User: The target is a transglycosylase SLT domain-containing protein from Callevirus, possibly just one domain of it.

Target sequence: MRLFILLSVVLFSVESHAADLDKIIEALKYIESNNNPDAIGDNGRSFGILQIQKACVKDVNRRFGTSYRHKDMFNVECAEEVFKLYATIGIERYLKKYGKSPTAEVIVRNHNGGVYQGYKIEATKGYYRKYKKVREKLDSRIN

Starting minibinder, 74 residues: MTYTERLIAEAKRLYREYIAEEEGKLRKFPNPRTERPLRPMKALDIDAIDEFSDDGLEDFIEGLRALIERIRAA

The predicted pose of the binder on its target:
Amino acid sequence: MRLFILLSVVLFSVESHAADLDKIIEALKYIESNNNPDAIGDNGRSFGILQIQKACVKDVNRRFGTSYRHKDMFNVECAEEVFKLYATIGIERYLKKYGKSPTAEVIVRNHNGGVYQGYKIEATKGYYRKYKKVREKLDSRIN
Amino acid sequence: MTYTERLIAEAKRLYREYIAEEEGKLRKFPNPRTERPLRPMKALDIDAIDEFSDDGLEDFIEGLRALIERIRAA
């Protein structure tokens, strides 16, 4: 019951942004680690393809009742799930505060600066500009 | 030795061990299932480890141990 209710709420928000989240994830894997699932960065604190820090994992576990370990972020599927759950915290807060869905800019800046205030922090603007450049390259590719 | 100095020493030891394990694996199994760079993390000057915070050192050690374990299990 609880899992299905959570999934329904997450699916509603995620389905609104499902294609955007997949596109965001694709670009952030490149930006954060050059698609290297074994990356350690930020002076030892950031693990895996999406460079997730321990605090992010703890927030996700507390909010959603999951039991991810920080070292699970070296598994790409676990990293993607933790990213989506963490982004959901920010999406829900933004919807509650503004009554509308956040843009990709909000989600991207929140990954860099945290889901509570990342999109408001001046320093995360540069991170978003890098995202846009990478997204433009990825969108222009012929597959 | 201080706690920080012990962490730095352990981190450098594990980093050298990780690099040796990764190089040994590429040499033994030249046909990897996935293409990954020889440097599985950003290029790291080993002396940069001296500048990590205690929390960063603790996380780095945990991560290196996990990566070494994965290489040895593969």

Where does the binder sit?

Expert: It covers a target loop that includes D38, I40, N43, G44 and F47, along with the target's helical residues K54, K71 and F74. The binder's fourth helix makes most of the contacts, helped by its second helix and a loop. All structures and outcomes here are computed predictions, with no experimental test behind them.

User: Binder G24, in the first helix, has no steady target contact, while F52, in a loop, rests against target N43. What would you expect from G24Y/F52E?

Expert: Expect much weaker binding. The candidate has no reliable bound pose. Replacing an aromatic ring with a carboxylate may remove useful packing, but the two substitutions cannot be judged separately. The starting design remains the incumbent, the best so far, on which each candidate is built.

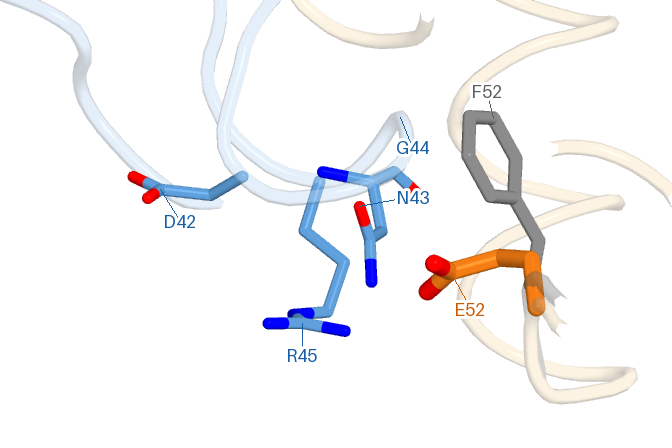
F52E is overlaid on the earlier pose near target N43 and G44, with the old side chain gray, the new one orange and target residues blue. These views use one predicted model apiece and draw its polar contacts as dashes; only those that persist from model to model count as bonds in the text.

User: Binder D59, in the fourth helix, touches target F47 and forms a salt bridge with target K54, while the terminal A74 makes no steady contact. Would D59S/A74Q outcompete the incumbent?

Expert: Yes, it is predicted to, and both substitutions carry forward. S59 trades the old contacts for a hydrogen bond to the backbone of target G44. Q74 still has no steady partner, so the likelier contributor is serine, whose small hydroxyl side chain can fit close to a loop backbone.

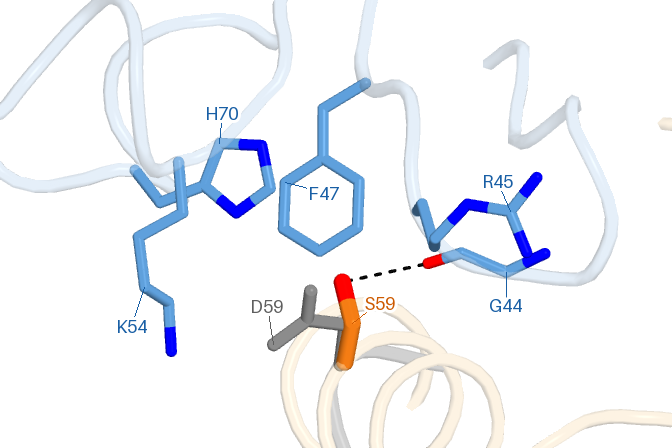
D59S is shown with target G44, F47 and K54.

User: I'm worried F52L/S59N might wreck binding, since F52 touches target N43 and S59 bonds to target G44. Should I be?

Expert: Yes, binding is predicted to worsen sharply. L52 still meets target N43, but N59 only rests against target G44, and binder F60 loses its packing and backbone hydrogen bond there. Binder Y18 gains a hydrogen bond to target D38, while binder E22 brings a like charge near it. Asparagine may crowd the loop, though leucine could share the blame.

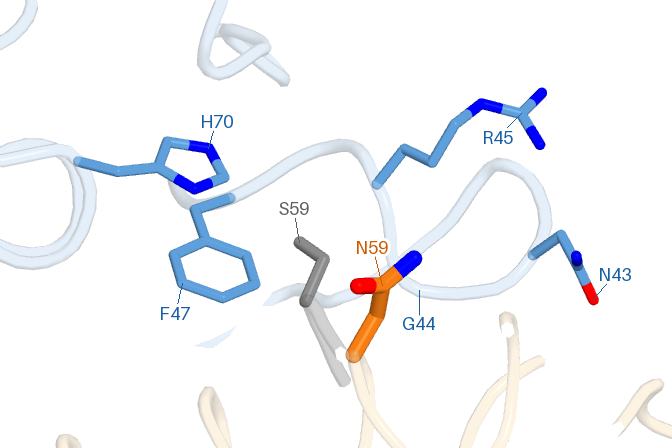
S59N is shown with target G44, R45 and F47.

User: Binder R70, in the fourth helix, pairs with target D38 and lies against target F74, and F52 contacts target N43. Does F52Q/R70H make the binder stick better?

Expert: No, predicted binding is far worse, and no dependable pose emerges. Histidine is shorter than arginine and mostly neutral, so it probably cannot maintain the salt bridge. Losing the ring at 52 may add to the cost.

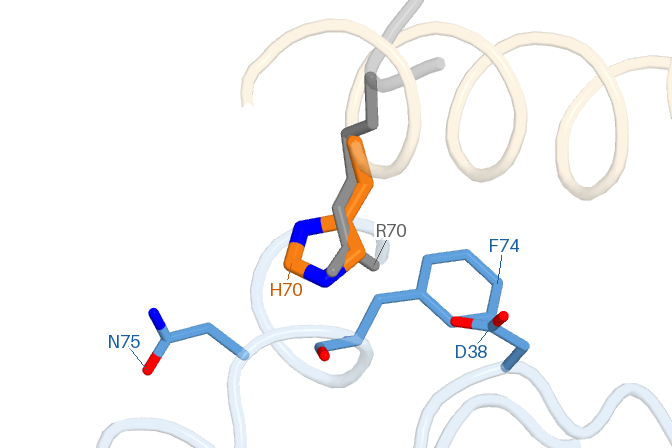
R70H is shown with target D38, F74 and N75.

User: Binder S53, in a loop, grazes target R45, and E62, in the fourth helix, forms a salt bridge with target K54. How does S53D/E62Y fare against the incumbent?

Expert: It fares worse in the predictions. D53 gains a salt bridge with target R45, Y62 lies against target F47 and K71, and binder L64 reaches target I40. However, the pairing with target K54 disappears, as does the backbone bond from binder F60 to target G44. Those losses plausibly outweigh the gains.

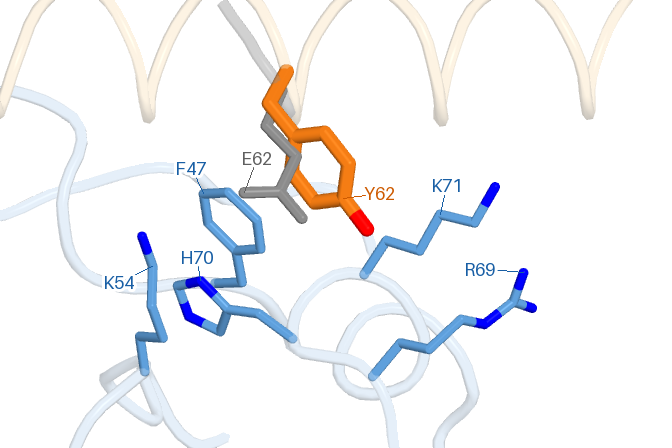
E62Y is shown with target F47, K54 and K71.

User: Binder L67, in the fourth helix, nestles among target D38, I40 and F74. Does L67H favour binding or disfavour it?

Expert: It strongly disfavours predicted binding, leaving no credible pose. The target's isoleucine and phenylalanine offer a greasy surface that probably suits leucine much better than a polar ring needing hydrogen-bond partners.

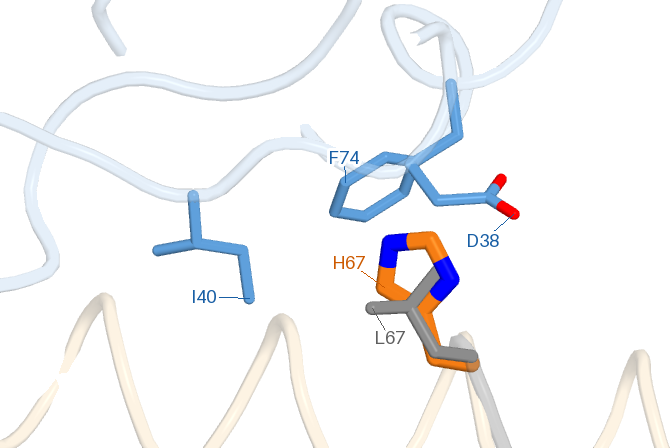
L67H is overlaid on the earlier pose beside target D38, I40 and F74.

User: What would you expect if S59H replaces the serine that bonds to the backbone of target G44?

Expert: Expect much weaker binding. H59 leans on target R45 and K54 instead, and binder S53 and D55 gain polar contacts with that arginine. These apparently cannot make up for serine's close fit against the loop.

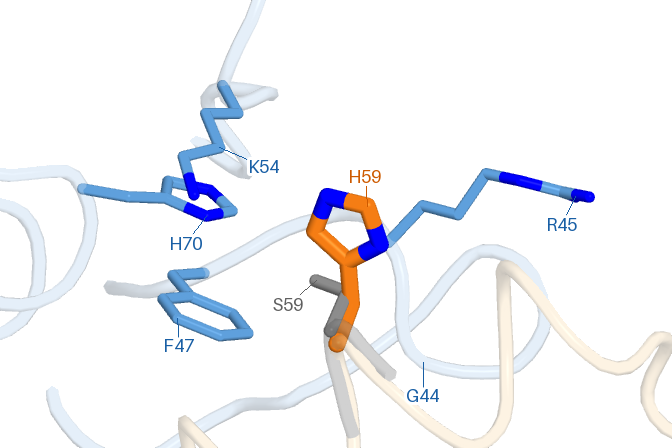
S59H is shown with target G44, R45 and K54.

User: F52 meets target N43, and R70 meets target D38 and F74. Would F52Y/R70Y outcompete the incumbent?

Expert: No, it is predicted to lose heavily, and its placement is uncertain. Tyrosine preserves the ring at 52 but removes the positive charge at 70. That makes the salt bridge to target D38 the main suspect, although this pair does not isolate it.

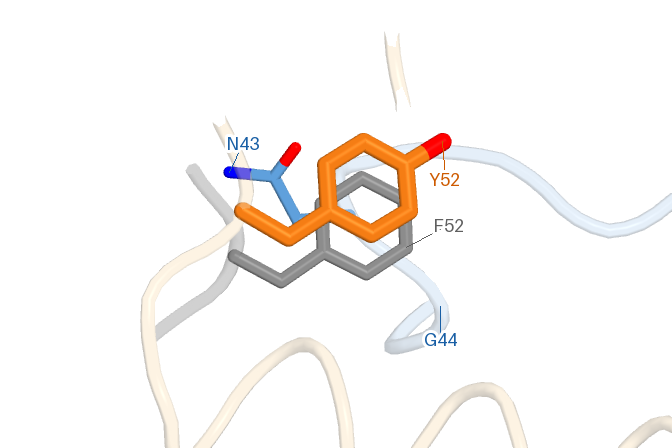
F52Y is shown with target N43 and G44.

User: Binder M41, in the second helix, rests on target I40, and G56, in the fourth, skims target N43, G44 and R45. Should I worry about M41V/G56Q?

Expert: Yes, binding is predicted to fall steeply. V41 still touches target I40, and Q56 presses on target N43 and R45, but binder F60 loses its backbone bond to target G44. A side chain in place of glycine may hold the loop away, though the shorter valine could also matter.

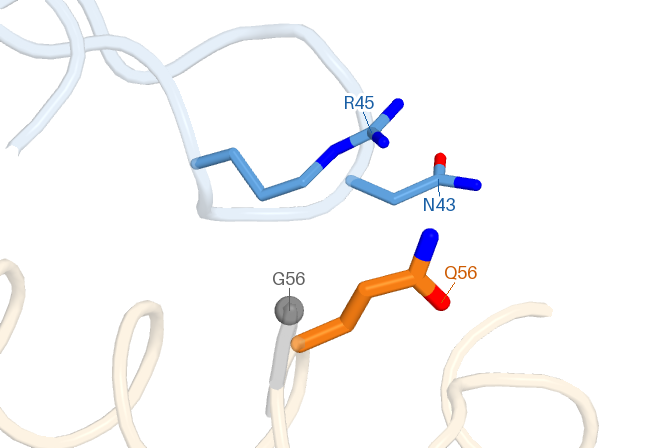
G56Q is shown with target N43 and R45.

User: Returning to the serine bonded to target G44, does S59Y make the binder stick better?

Expert: No, modelled binding is far worse. Like histidine, tyrosine lies against target R45 and K54, and now both binder positions 59 and 60 lose their hydrogen bonds to target G44. Position 59 seems to need a small side chain.

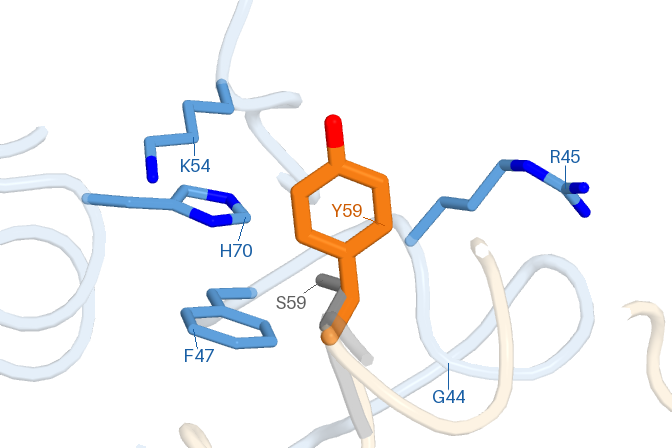
S59Y is shown with target G44, R45 and K54.

User: Binder F60, in the fourth helix, covers target I40 and G44 and makes that backbone-to-backbone bond. How does F60V fare?

Expert: It is predicted to fare worse. V60 only brushes those residues, the bond goes, and the binder shifts, taking its L67 off target I40. Binder Y18 engages target D38, with the like-charged binder E22 nearby. The large ring probably helps seat the helix in a way valine cannot.

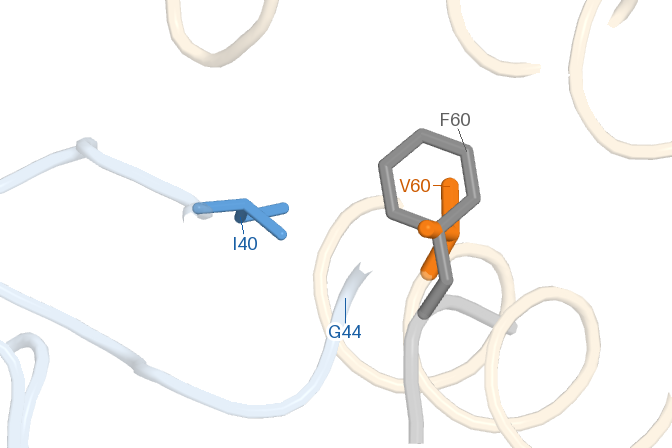
F60V is shown with target I40 and G44.

User: Binder P37, in the second helix, has no lasting target contact. Does P37A favour binding or disfavour it?

Expert: It favours predicted binding and joins D59S/A74Q in the incumbent. A37 sits against target D38, binder R33 forms a salt bridge with that aspartate, and binder R36 touches target N36. Removing proline may let the helix settle closer, apparently outweighing the approach of negatively charged binder E22 to target D38.

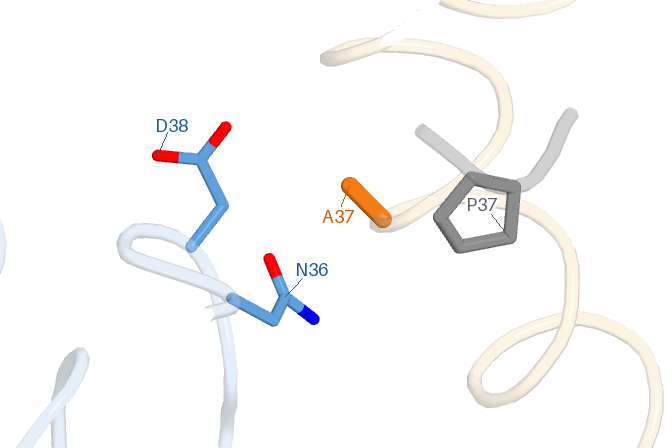
P37A is shown near target N36 and D38, with the old binder overlaid on the new pose.

User: In this incumbent, R70 still pairs with target D38. What would you expect from R70T?

Expert: Expect much weaker binding. T70 makes no steady target contact, and the pose shifts. This single substitution suggests that arginine's reach and charge anchor the helix, even with binder R33 available to the same aspartate.

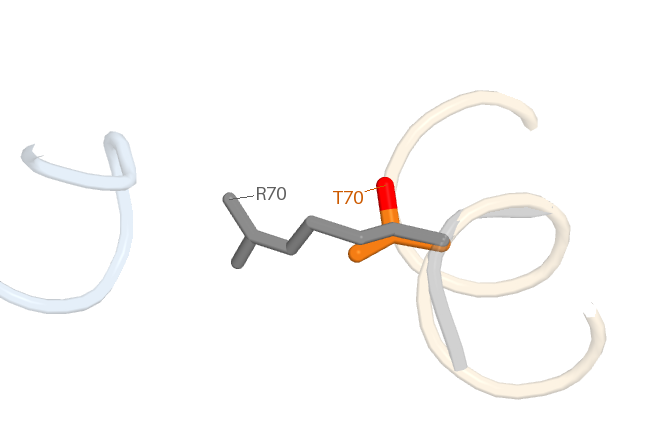
R70T is shown with the old binder overlaid on the new pose and no target residue close enough to draw.

User: E62 forms its salt bridge with target K54. Would E62D outcompete the incumbent?

Expert: Plausibly not; they look evenly matched in the predictions, so E62 stays. The shorter D62 only grazes target F47 and K54. Its negative charge may still attract the lysine without a close salt bridge.

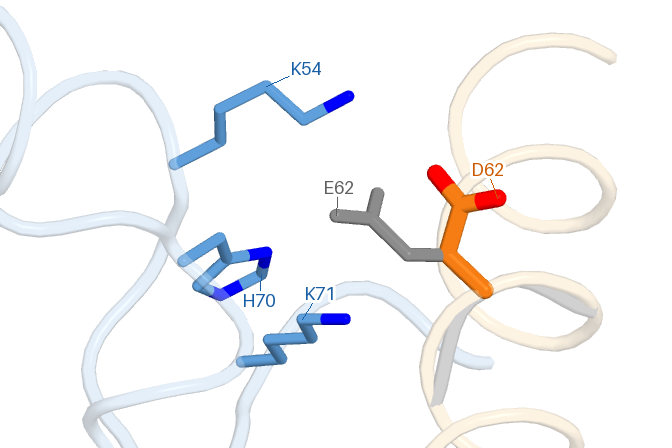
E62D is shown with target K54, H70 and K71.

User: E62I/R70K changes the binder's salt-bridge partners for both target K54 and D38. Should I worry?

Expert: Yes, binding is predicted to worsen greatly, with no trustworthy pose. Isoleucine removes the charge at 62, while lysine stays positive but lacks arginine's broad hydrogen-bonding group. Either or both could be responsible.

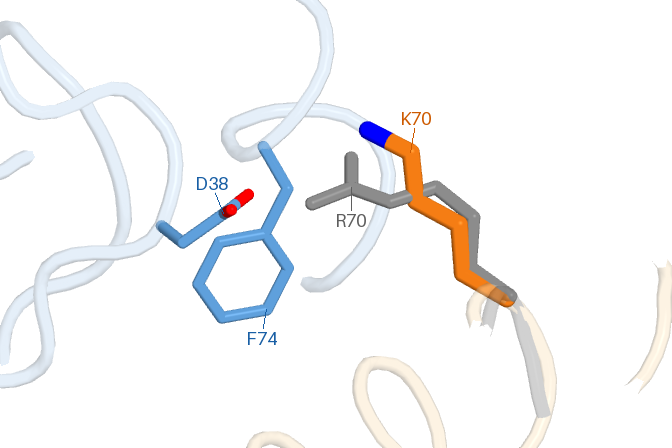
R70K is overlaid on the earlier pose beside target D38 and F74.

User: Does E62Q alone, at the glutamate paired with target K54, make the binder stick better?

Expert: No, computed binding is far worse. Q62 makes only glancing contact with target F47 and K54, and binder R36 leaves target N36. Aspartate makes similarly faint contacts yet is tolerated, so charge appears to matter more here than length.

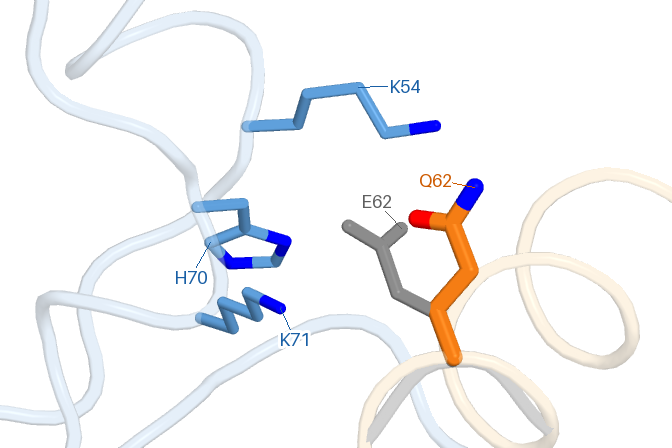
E62Q is shown with target K54, H70 and K71.

User: With S59 bonded to target G44 and E62 paired with target K54, how does S59N/E62Y compare?

Expert: It is predicted to fare far worse. N59 touches target F47 and hydrogen-bonds to target H70, Y62 lies across target F47, H70 and K71, and binder D55 takes over the pairing with target K54. Both hydrogen bonds to target G44 vanish, however, which may explain the result together with the charge lost at 62.

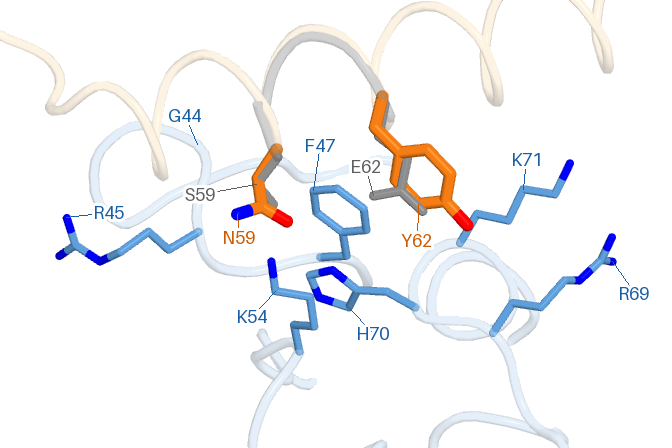
S59N/E62Y is shown with target G44, F47, K54, H70 and K71.

User: Binder A37 rests against target D38. Does A37T favour binding or disfavour it?

Expert: It disfavours predicted binding. T37 keeps that contact and adds a hydrogen bond to target N36, while binder L64 loses touch with target I40. The contacts offer no clear explanation, though threonine, like proline, generally suits a helix less well than alanine.

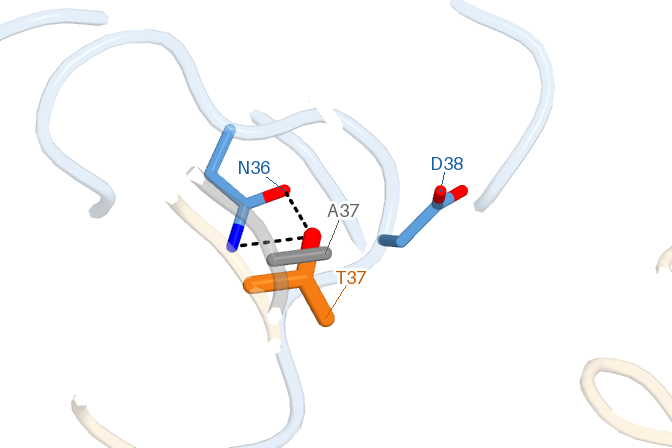
A37T is shown with target N36 and D38.

User: Which candidate is best overall?

Expert: The one carrying P37A/D59S/A74Q, which has a confidently modelled interface and is predicted to bind far better than the start.

Its sequence: MTYTERLIAEAKRLYREYIAEEEGKLRKFPNPRTERALRPMKALDIDAIDEFSDDGLESFIEGLRALIERIRAQ

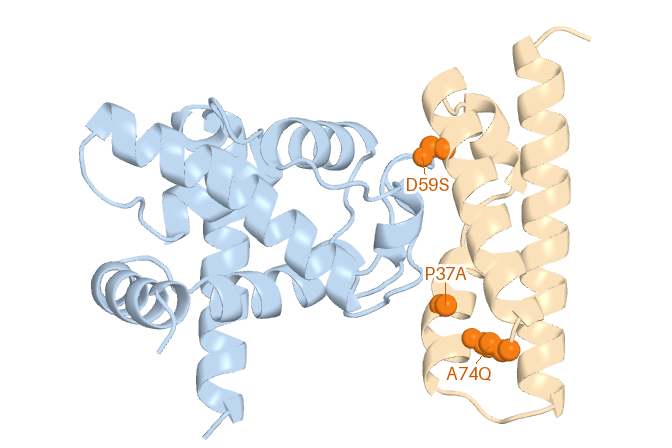
The final complex shows the target in pale blue and the binder in pale orange, with side chains that differ from the start as orange spheres.

User: What does this target want from a binder?

Expert: The predictions favour a hydrophobic centre flanked by matching charges. That means a large ring at binder position 60 against target I40 and G44, and leucine at 67 against target I40 and F74, supported by binder M41, L64 and A66. Around them, they favour arginine at 70 for target D38 and an acidic residue at 62 for target K54. Binder R33 and E69 add salt bridges to target D38 and K71, respectively.

Close to the target loop, small residues do best: serine at binder position 59 and alanine at 37. Keeping binder F52 and G56 looks prudent, though neither is varied alone. The predictions argue against bulk at 59, a polar ring at 67, and neutral residues at 62 or 70. They also discourage gaining side-chain contacts at the expense of the hydrogen bonds to the backbone of target G44.